# Tuning a minibinder against sarcosine oxidase subunit gamma

The starting design is a 91-residue minibinder that lays a four-stranded sheet against sarcosine oxidase subunit gamma from Elioraea. All structures and outcomes here come from computation, not from an assay.

Target: MEQIETGELAWRLAIEQRSGIETAVLEGTEVSGARLRIMVMPPGGESVLLEVEGLAWPLGEGQNHAVALRLPSGARWPAHLRFVGAETMQVTVPLHGQRLLAGLRAARWVRIEHHEHLLMLTLPPRSAVDALQALATGYRPGGAAASPVAACPG

Starting design: MPEYRFIASSPLSDEVQRVLAELGRRAAAFLESDPEYRELVLRYPNLRVYVRFFRNDDDPDTVDVILQLVFRDEEGRRRLRSYFVTATPRR

Predicted complex (target, then binder):
């Protein structure tokens, strides 16, 4: 007789500084023990990153790899994976951060593909991703006066 | 022999629990018949198996089943090996 556990993993939402850039972060621990983050870096053409910490994925030489993201909808996006440490990787879809975020909002899992190598990750529920989007937008009402980091006079 | 944990996103009625338990048994049988899994279990005695159930949004009669093998490699680093199965409960 199998014991089937129920419940959602806890997800934390915060604004964090990353390399001097305010970043909206949705973070949780995947059932494997790896830490998963969805990060929205500053507004305007905004970067969206999927970060996995505490998980090794030996893909051979180099720190940068072309990969694909596969979603339950059947959507498949070319993506970039970068190892930022032995057990930390970041995945981005350049120029399509908001589309990636929308896809992750609608998905309960994502598959990262590199040739025949597959890595499946479980994702936060839609309500958590909606909260991330609201935090990223609302934390900067009127664009958090996006002007104050603005231009230096000559 | 490895520890299995079966996980669903929401509370289960008795009927849904019986359905998912059947799918979990089928998923475990699939996994235990796989030569690659057998090799990993022999090689990594600390291996654990997580079986996750998700309702398929495109077909409510099917269930997505994610099998995650978690182990520490020879260098102490956490590794994840994944399998994906879409299953329809028995009628």
């Amino acid at each position: 007789m199998e014991q089937i556990e129920t419940g959602e993993l806890a997800w934390r939402l915060a604004i964090e500084q990353r390399s001097g850039i305010e970043t909206a972060v949705l973070e949780g621990t995947e059932v494997s023990g790896a830490r998963l983050r969805i990060m929205v870096m500053p507004p305007g053409g905004e970067s969206v990153l999927l970060e996995v910490e505490g998980l090794a994925w030996p893909l051979g030489e180099g720190q940068n790899h072309a990969v694909a993201l596969r979603l339950p909808s059947g959507a498949r996006w070319p993506a970039h994976l970068r190892f930022v440490g032995a057990e930390t990787m970041q995945v981005t879809v350049p120029l399509h951060g908001q589309r990636l975020l929308a896809g992750l909002r609608a998905a309960r899992w994502v598959r990262i593909e590199h040739h025949e190598h597959l890595l499946m990750l479980t994702l936060p529920p839609r309500s958590a991703v909606d909260a991330l989007q609201a935090l990223a937008t609302g934390y900067r009402p009127g664009g958090a006066a996006a002007s104050p980091v603005a231009a230096c006079p000559g | 022999m490895p520890e299995y944990r079966f996980i669903a996103s929401s509370p289960l009625s008795d009927e849904v629990q019986r359905v998912l338990a059947e799918l979990g048994r089928r998923a475990a049988a699939f996994l235990e018949s796989d030569p690659e899994y057998r090799e990993l279990v022999l090689r990594y005695p600390n291996l654990r198996v997580y079986v996750r159930f998700f309702r398929n949004d495109d077909d409510p009669d099917t269930v997505d089943v994610i099998l995650q093998l978690v182990f520490r490699d020879e260098e102490g680093r956490r590794r994840l090996r994944s399998y994906f199965v879409t299953a329809t409960p028995r009628r």

Binder strand 1 runs along the target's N-terminal segment, strands 2 and 3 cover target Val31, Trp109, Met120 and Thr122, and strand 4 pairs with the backbone at target Ala56. Below, residues belong to the binder unless marked as the target's. Each design is made from, and compared with, the incumbent, meaning the best so far.

## 1. Arg25His + Val70Ser

Per the model, Arg25His + Val70Ser probably lowers affinity sharply. In the incumbent, helical Arg25 forms a salt bridge with target Glu2, and Val70 rests on target Ser32. The variant cannot be placed reliably, so its contacts are unknown.

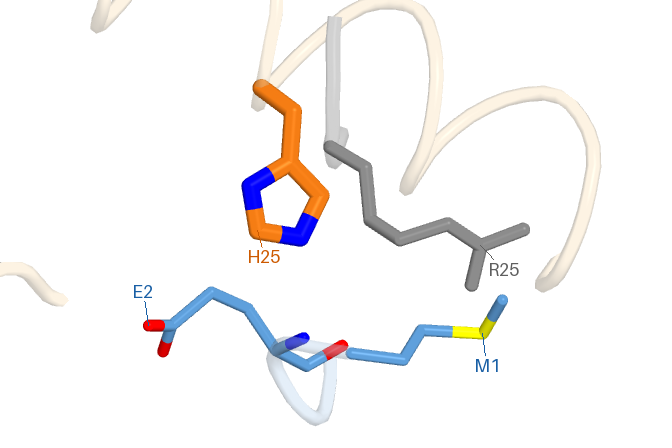
Arg25His near target Met1 and Glu2, with the old side chain gray, the new one orange and the target blue. Throughout, dashed lines are the polar contacts of just the one model drawn; the discussion ignores those that don't recur across predictions.

## 2. Arg52Tyr + Asp58His

The Arg52Tyr + Asp58His variant is a worse predicted binder than the incumbent. On strand 2, tyrosine still touches target Thr122 but loses arginine's hydrogen bond to it, along with the packing on target Val31. Those losses plausibly matter more than the faint loop contacts given up at 58.

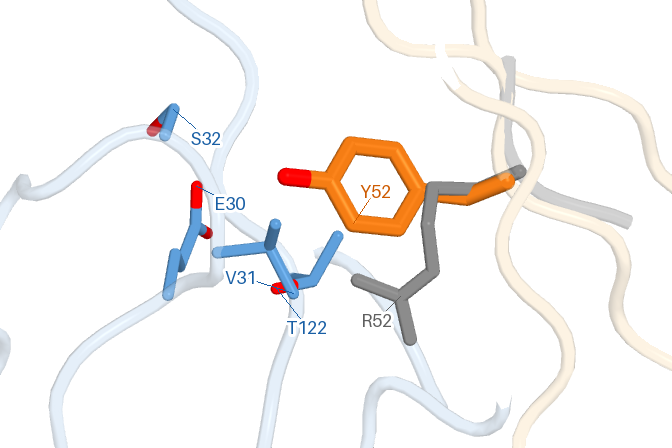
Arg52Tyr with target Glu30, Val31, Ser32 and Thr122.

## 3. Ser10Thr + Phe84His

Think of Ser10Thr + Phe84His as a large predicted upgrade to binding; both swaps carry forward. On strand 4, histidine keeps the ring packing against target Trp109 and Met120 and adds a hydrogen bond to target Arg111. Asp64 also gains packing on target Trp109. Position 10 only grazes target Thr6 either way, so His84 is the likelier contributor.

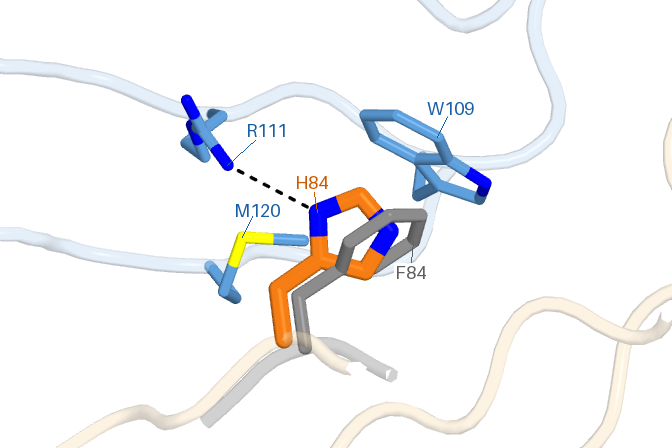
Phe84His with target Trp109, Arg111 and Met120.

## 4. Ser9Gly + Ser82Tyr

Following Ser9Gly + Ser82Tyr, the binder is expected to bind far less tightly, and no dependable complex emerges. Ser82 sits against target Leu119 and Met120, hydrogen bonding to the latter's backbone. Tyrosine may be too bulky there, though glycine could also loosen the loop at 9.

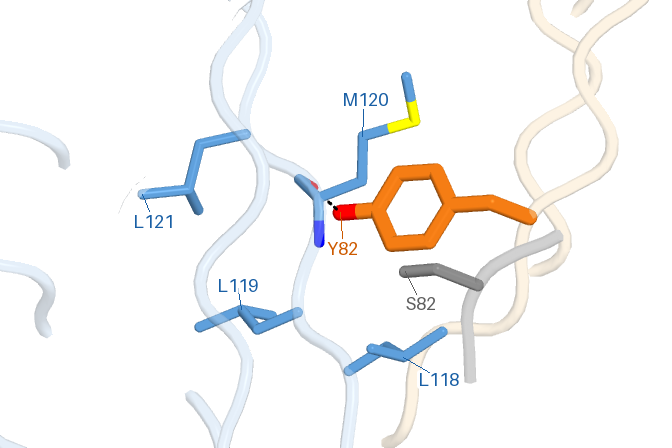
Ser82Tyr beside target Leu118 through Leu121.

## 5. Asp57Glu + Asp58Ser

The modeled complex suggests that Asp57Glu + Asp58Ser tightens binding, making this the incumbent. Both loop aspartates only brush the target. Glu57, one methylene longer, packs against target Pro72, while Ser58 stays marginal. The extra reach may help, but the swaps are not tested separately.

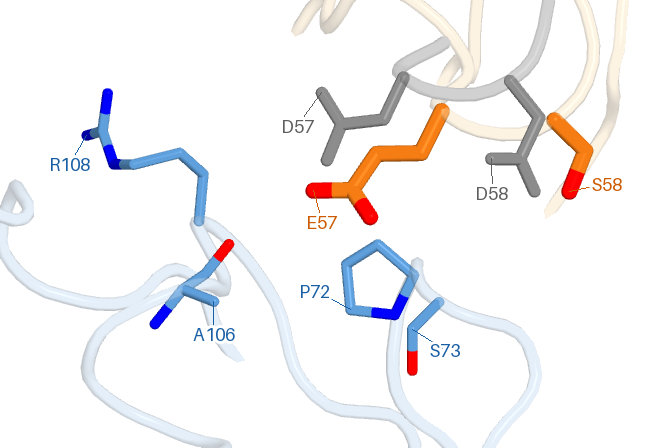
Asp57Glu + Asp58Ser near target Pro72, Ser73, Ala106 and Arg108.

## 6. Pro11Glu + Ala28Arg

Per the model, Pro11Glu + Ala28Arg probably leaves affinity about the same, so neither is kept. Two largely idle positions gain salt bridges, Glu11 to target Arg108 and Arg28 to target Glu2, while Leu12 leaves target Thr6. Surface charge pairs often barely repay the cost of shedding water, which may apply here.

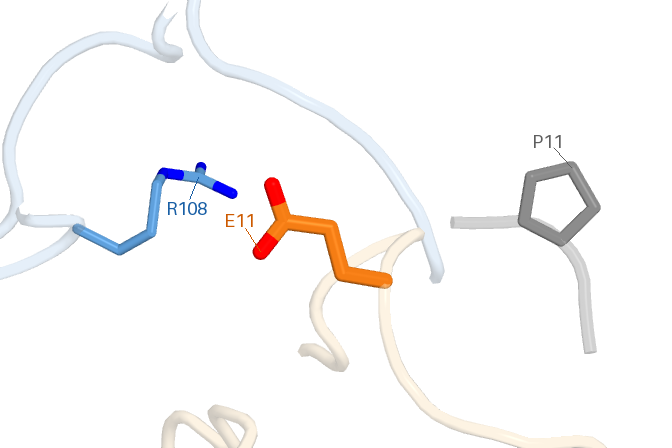
Pro11Glu near target Arg108, with the old binder overlaid on the new pose.

## 7. Leu42Ala + His84Phe

The Leu42Ala + His84Phe variant is computed to be a worse binder. Phenylalanine still covers target Trp109 and Met120 but cannot hydrogen bond to target Arg111. That supports a role for histidine's polar ring, although position 42, which makes no lasting target contact, could affect the fold.

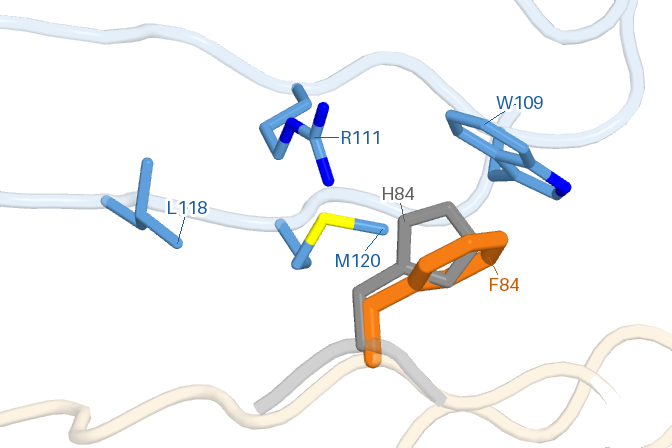
His84Phe with target Trp109, Arg111, Leu118 and Met120.

## 8. Ala8Thr + Gln68Asn

Think of Ala8Thr + Gln68Asn as roughly neutral for predicted binding; the incumbent stays. Thr8 retains the backbone bonds to target Glu5 and Gly7 and adds packing on target Ile4. The shorter Asn68 holds target Met120's backbone but loses the hydrogen bond to target Glu30. Gain and loss may cancel.

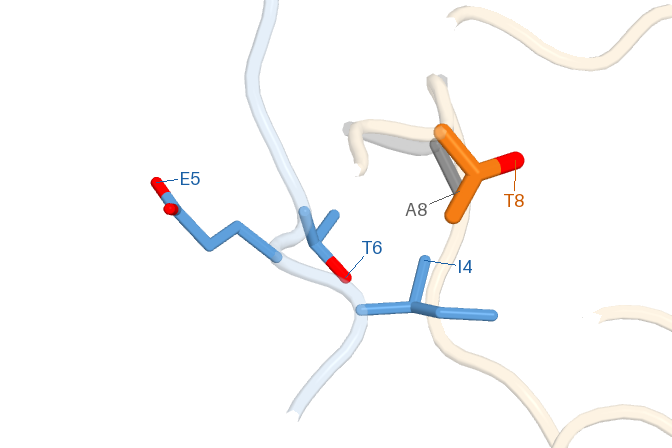
Ala8Thr alongside target Ile4, Glu5 and Thr6.

## 9. Tyr50Trp + Glu57Arg

After Tyr50Trp + Glu57Arg, expect much weaker binding in the model. Trp50 keeps target Val31 and adds target Ser32, while Arg57 trades packing on target Pro72 for a hydrogen bond to target Ala106's backbone. Arg78 loses its bond to target Gly54. These contacts don't readily explain so large a drop.

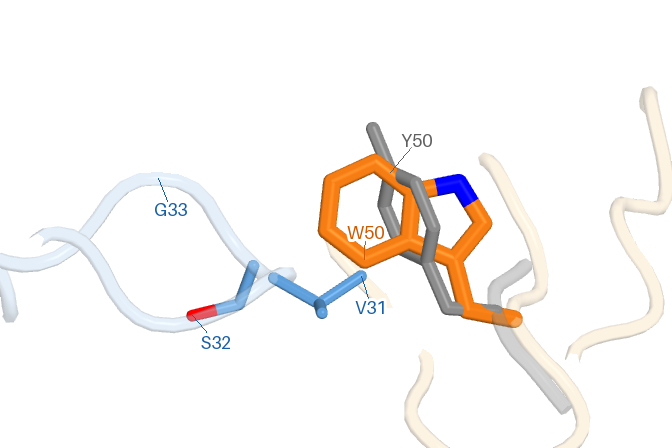
Tyr50Trp with target Val31, Ser32 and Gly33.

## 10. Phe54His + His84Phe

The modeled complex suggests that Phe54His + His84Phe greatly loosens binding. Phe54 spans target Arg108, Trp109 and Thr122, whereas histidine touches only the first. The bond from 84 to target Arg111 disappears again. The drop exceeds design 7's, suggesting that 54 prefers the larger, greasier ring.

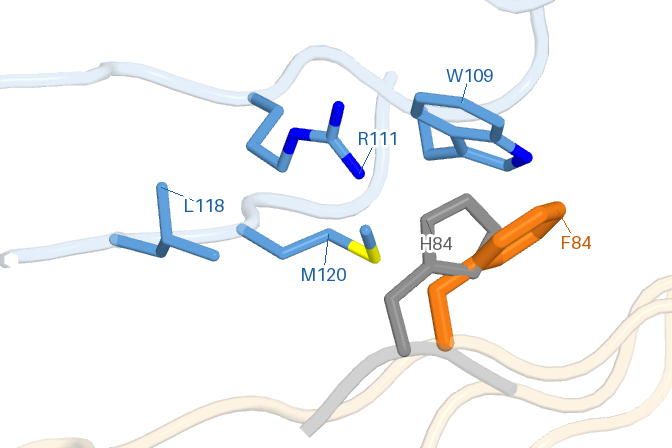
His84Phe near target Trp109, Arg111, Leu118 and Met120.

## 11. Arg52His + Phe53Ser

Per the model, Arg52His + Phe53Ser probably lowers affinity. His52 retains packing on target Val31 and Thr122 but lacks the hydrogen bond to the latter, echoing design 2. Ser53 gives up only a glancing contact with target Ile4, though removing an aromatic could unsettle the sheet.

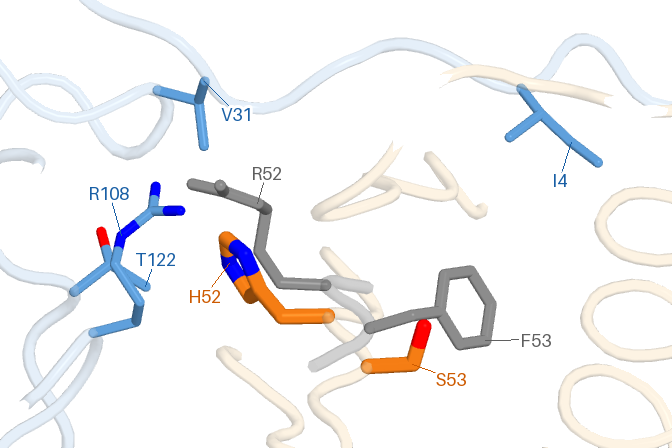
Arg52His + Phe53Ser with target Ile4, Val31, Arg108 and Thr122.

## 12. Arg52Leu + Ser82Ile

The Arg52Leu + Ser82Ile variant is a poorer predicted binder. Leu52 keeps target Val31 but loses target Thr122 entirely. Ile82 extends its packing to target Leu118, yet has no hydroxyl for target Met120's backbone. The added hydrophobic contact apparently cannot replace two hydrogen bonds.

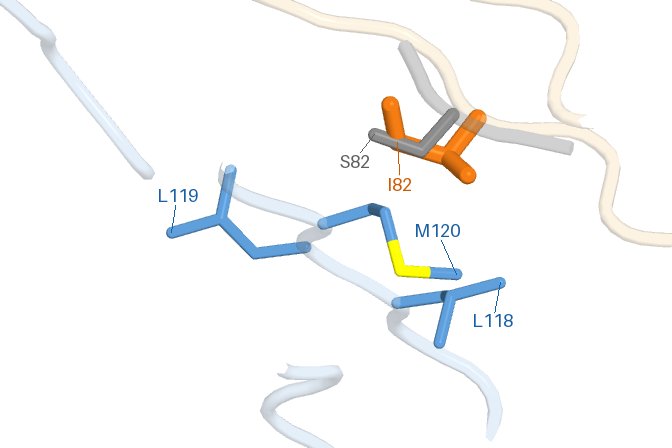
Ser82Ile beside target Leu118, Leu119 and Met120.

## 13. Arg25Lys + Val70Asn

Think of Arg25Lys + Val70Asn as a large predicted downgrade. Lysine keeps the charge but not the salt bridge to target Glu2. Asn70 still touches target Ser32 and even hydrogen bonds to its backbone. Design 1 changes the same two positions, so either could be the sensitive one.

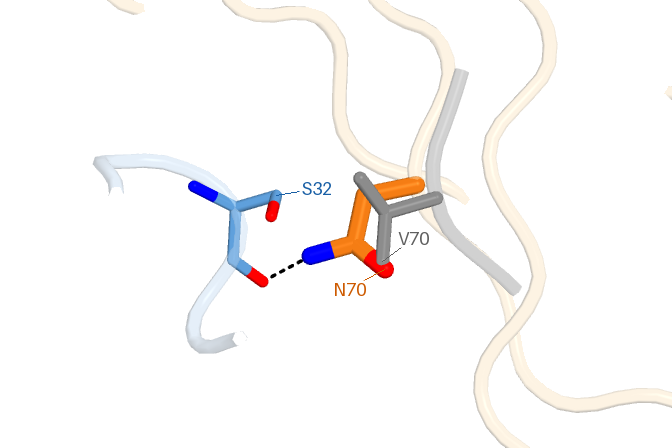
Val70Asn next to target Ser32.

## 14. Ser9Gln + Arg77Trp

Following Ser9Gln + Arg77Trp, the binder is predicted to hold on far less tightly. In the incumbent, Ser9 hydrogen bonds to target Arg108, and Arg77 lies against target Ala56 and Glu87. Both replacements are bulkier, but the variant's placement is too uncertain to show a cause.

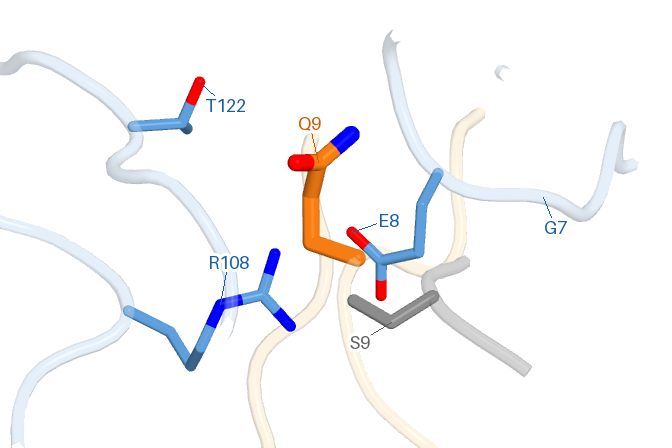
Ser9Gln overlaid on the earlier pose, near target Gly7, Glu8, Arg108 and Thr122.

## 15. Phe6Val + Glu57Leu

The modeled complex suggests that Phe6Val + Glu57Leu loosens binding. On strand 1, valine keeps target Ile4 and adds a backbone bond to target Gln3, but loses the ring's packing on target Glu2. Leu57 still meets target Pro72. Either the lost ring or the lost charge could be responsible.

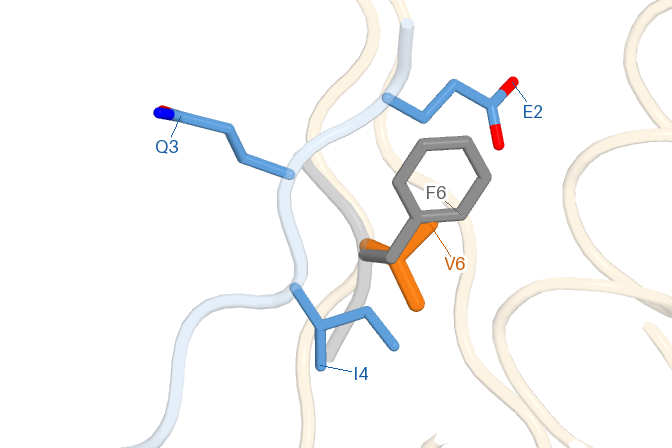
Phe6Val along target Glu2, Gln3 and Ile4.

## 16. Arg52Met + Arg78Thr

Per the model, Arg52Met + Arg78Thr probably cuts affinity steeply. Thr78 preserves the main-chain bonds to target Ala56 and Glu87, but loses arginine's packing on target Gly33 and Leu55 and its bond to target Gly54. Met52 drops the hydrogen bond to target Thr122, so the losses may add up.

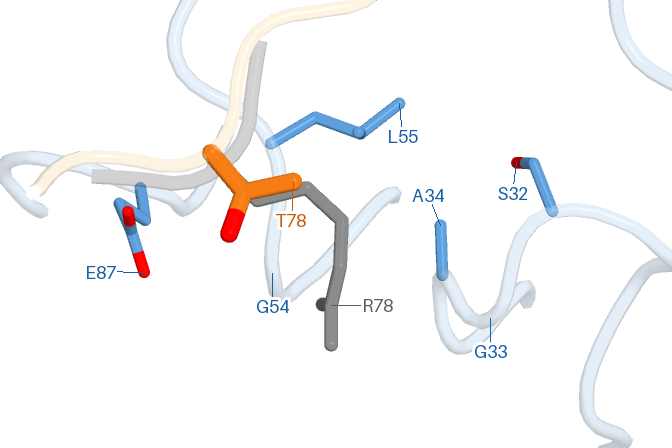
Arg78Thr among target Gly33, Gly54, Leu55 and Glu87.

## 17. Asp64Tyr + Leu80Val

The Asp64Tyr + Leu80Val variant is modeled as a worse binder. Despite its ring, Tyr64 loses aspartate's contact with target Trp109. Val80 keeps target Leu119 but trades target Leu55 for target Trp57. Contacts also shift at 50 and 52, leaving no single clear cause.

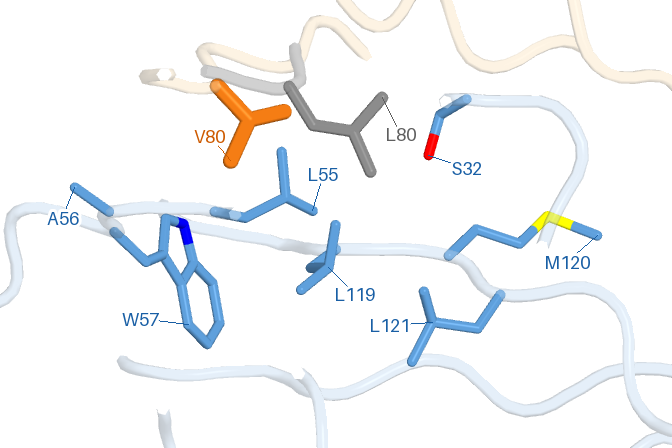
Leu80Val with target Leu55, Trp57, Leu119 and their neighbors.

## 18. Ile7Thr + Arg52Gln

Think of Ile7Thr + Arg52Gln as about neutral for predicted binding; neither is kept. Thr7 loses isoleucine's packing on target Val31. Gln52 still touches that valine and, unlike the other replacements at 52, preserves the hydrogen bond to target Thr122. That bond may matter more than the charge.

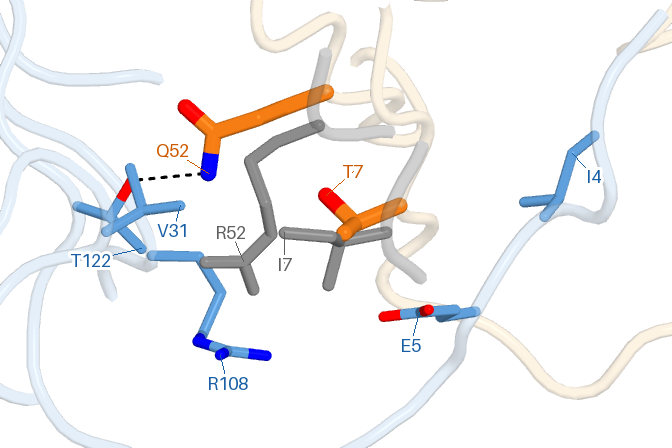
Ile7Thr + Arg52Gln with target Ile4, Glu5, Val31, Arg108 and Thr122.

## What this target wants

The best overall is design 5, carrying Ser10Thr + Asp57Glu + Asp58Ser + Phe84His. It is predicted to bind far better than the start, with a confidently modeled interface.

Final design: MPEYRFIASTPLSDEVQRVLAELGRRAAAFLESDPEYRELVLRYPNLRVYVRFFRNESDPDTVDVILQLVFRDEEGRRRLRSYHVTATPRR

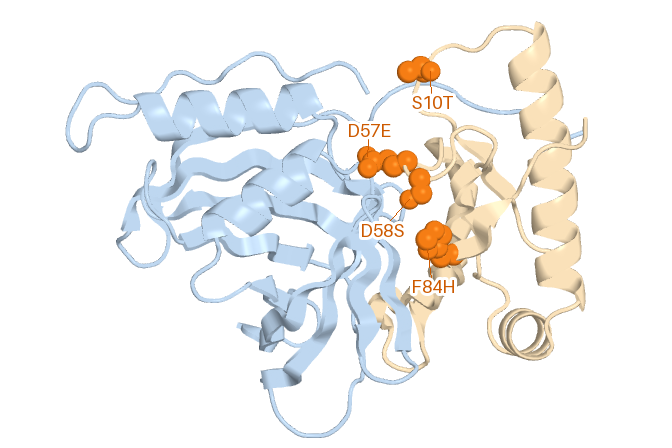
The final complex, with the target pale blue, the binder pale orange and changed side chains as orange spheres.

Every design changes two residues, so preferences at single positions are inferences. Over target Trp109, the predictions favor a hydrophobic ring at 54 and histidine at 84, which both packs and bonds to target Arg111. Along the target strand bearing Met120 and Thr122, they favor hydrogen bonding: a small serine at 82, an amide at 68, and arginine or glutamine at 52.

Toward the edges, they favor keeping aromatic Phe6 and charged Arg25 by the target's N-terminus, Val70 on target Ser32, long Arg78 and hydrophobic Leu80 around target Leu55, and Glu57 at target Pro72.

The predictions argue against bulk at 82, a shorter side chain at 78, and trading the sheet's hydrogen bonds to the target for hydrophobic contact. Extra salt bridges from 11 and 28 bring no predicted gain.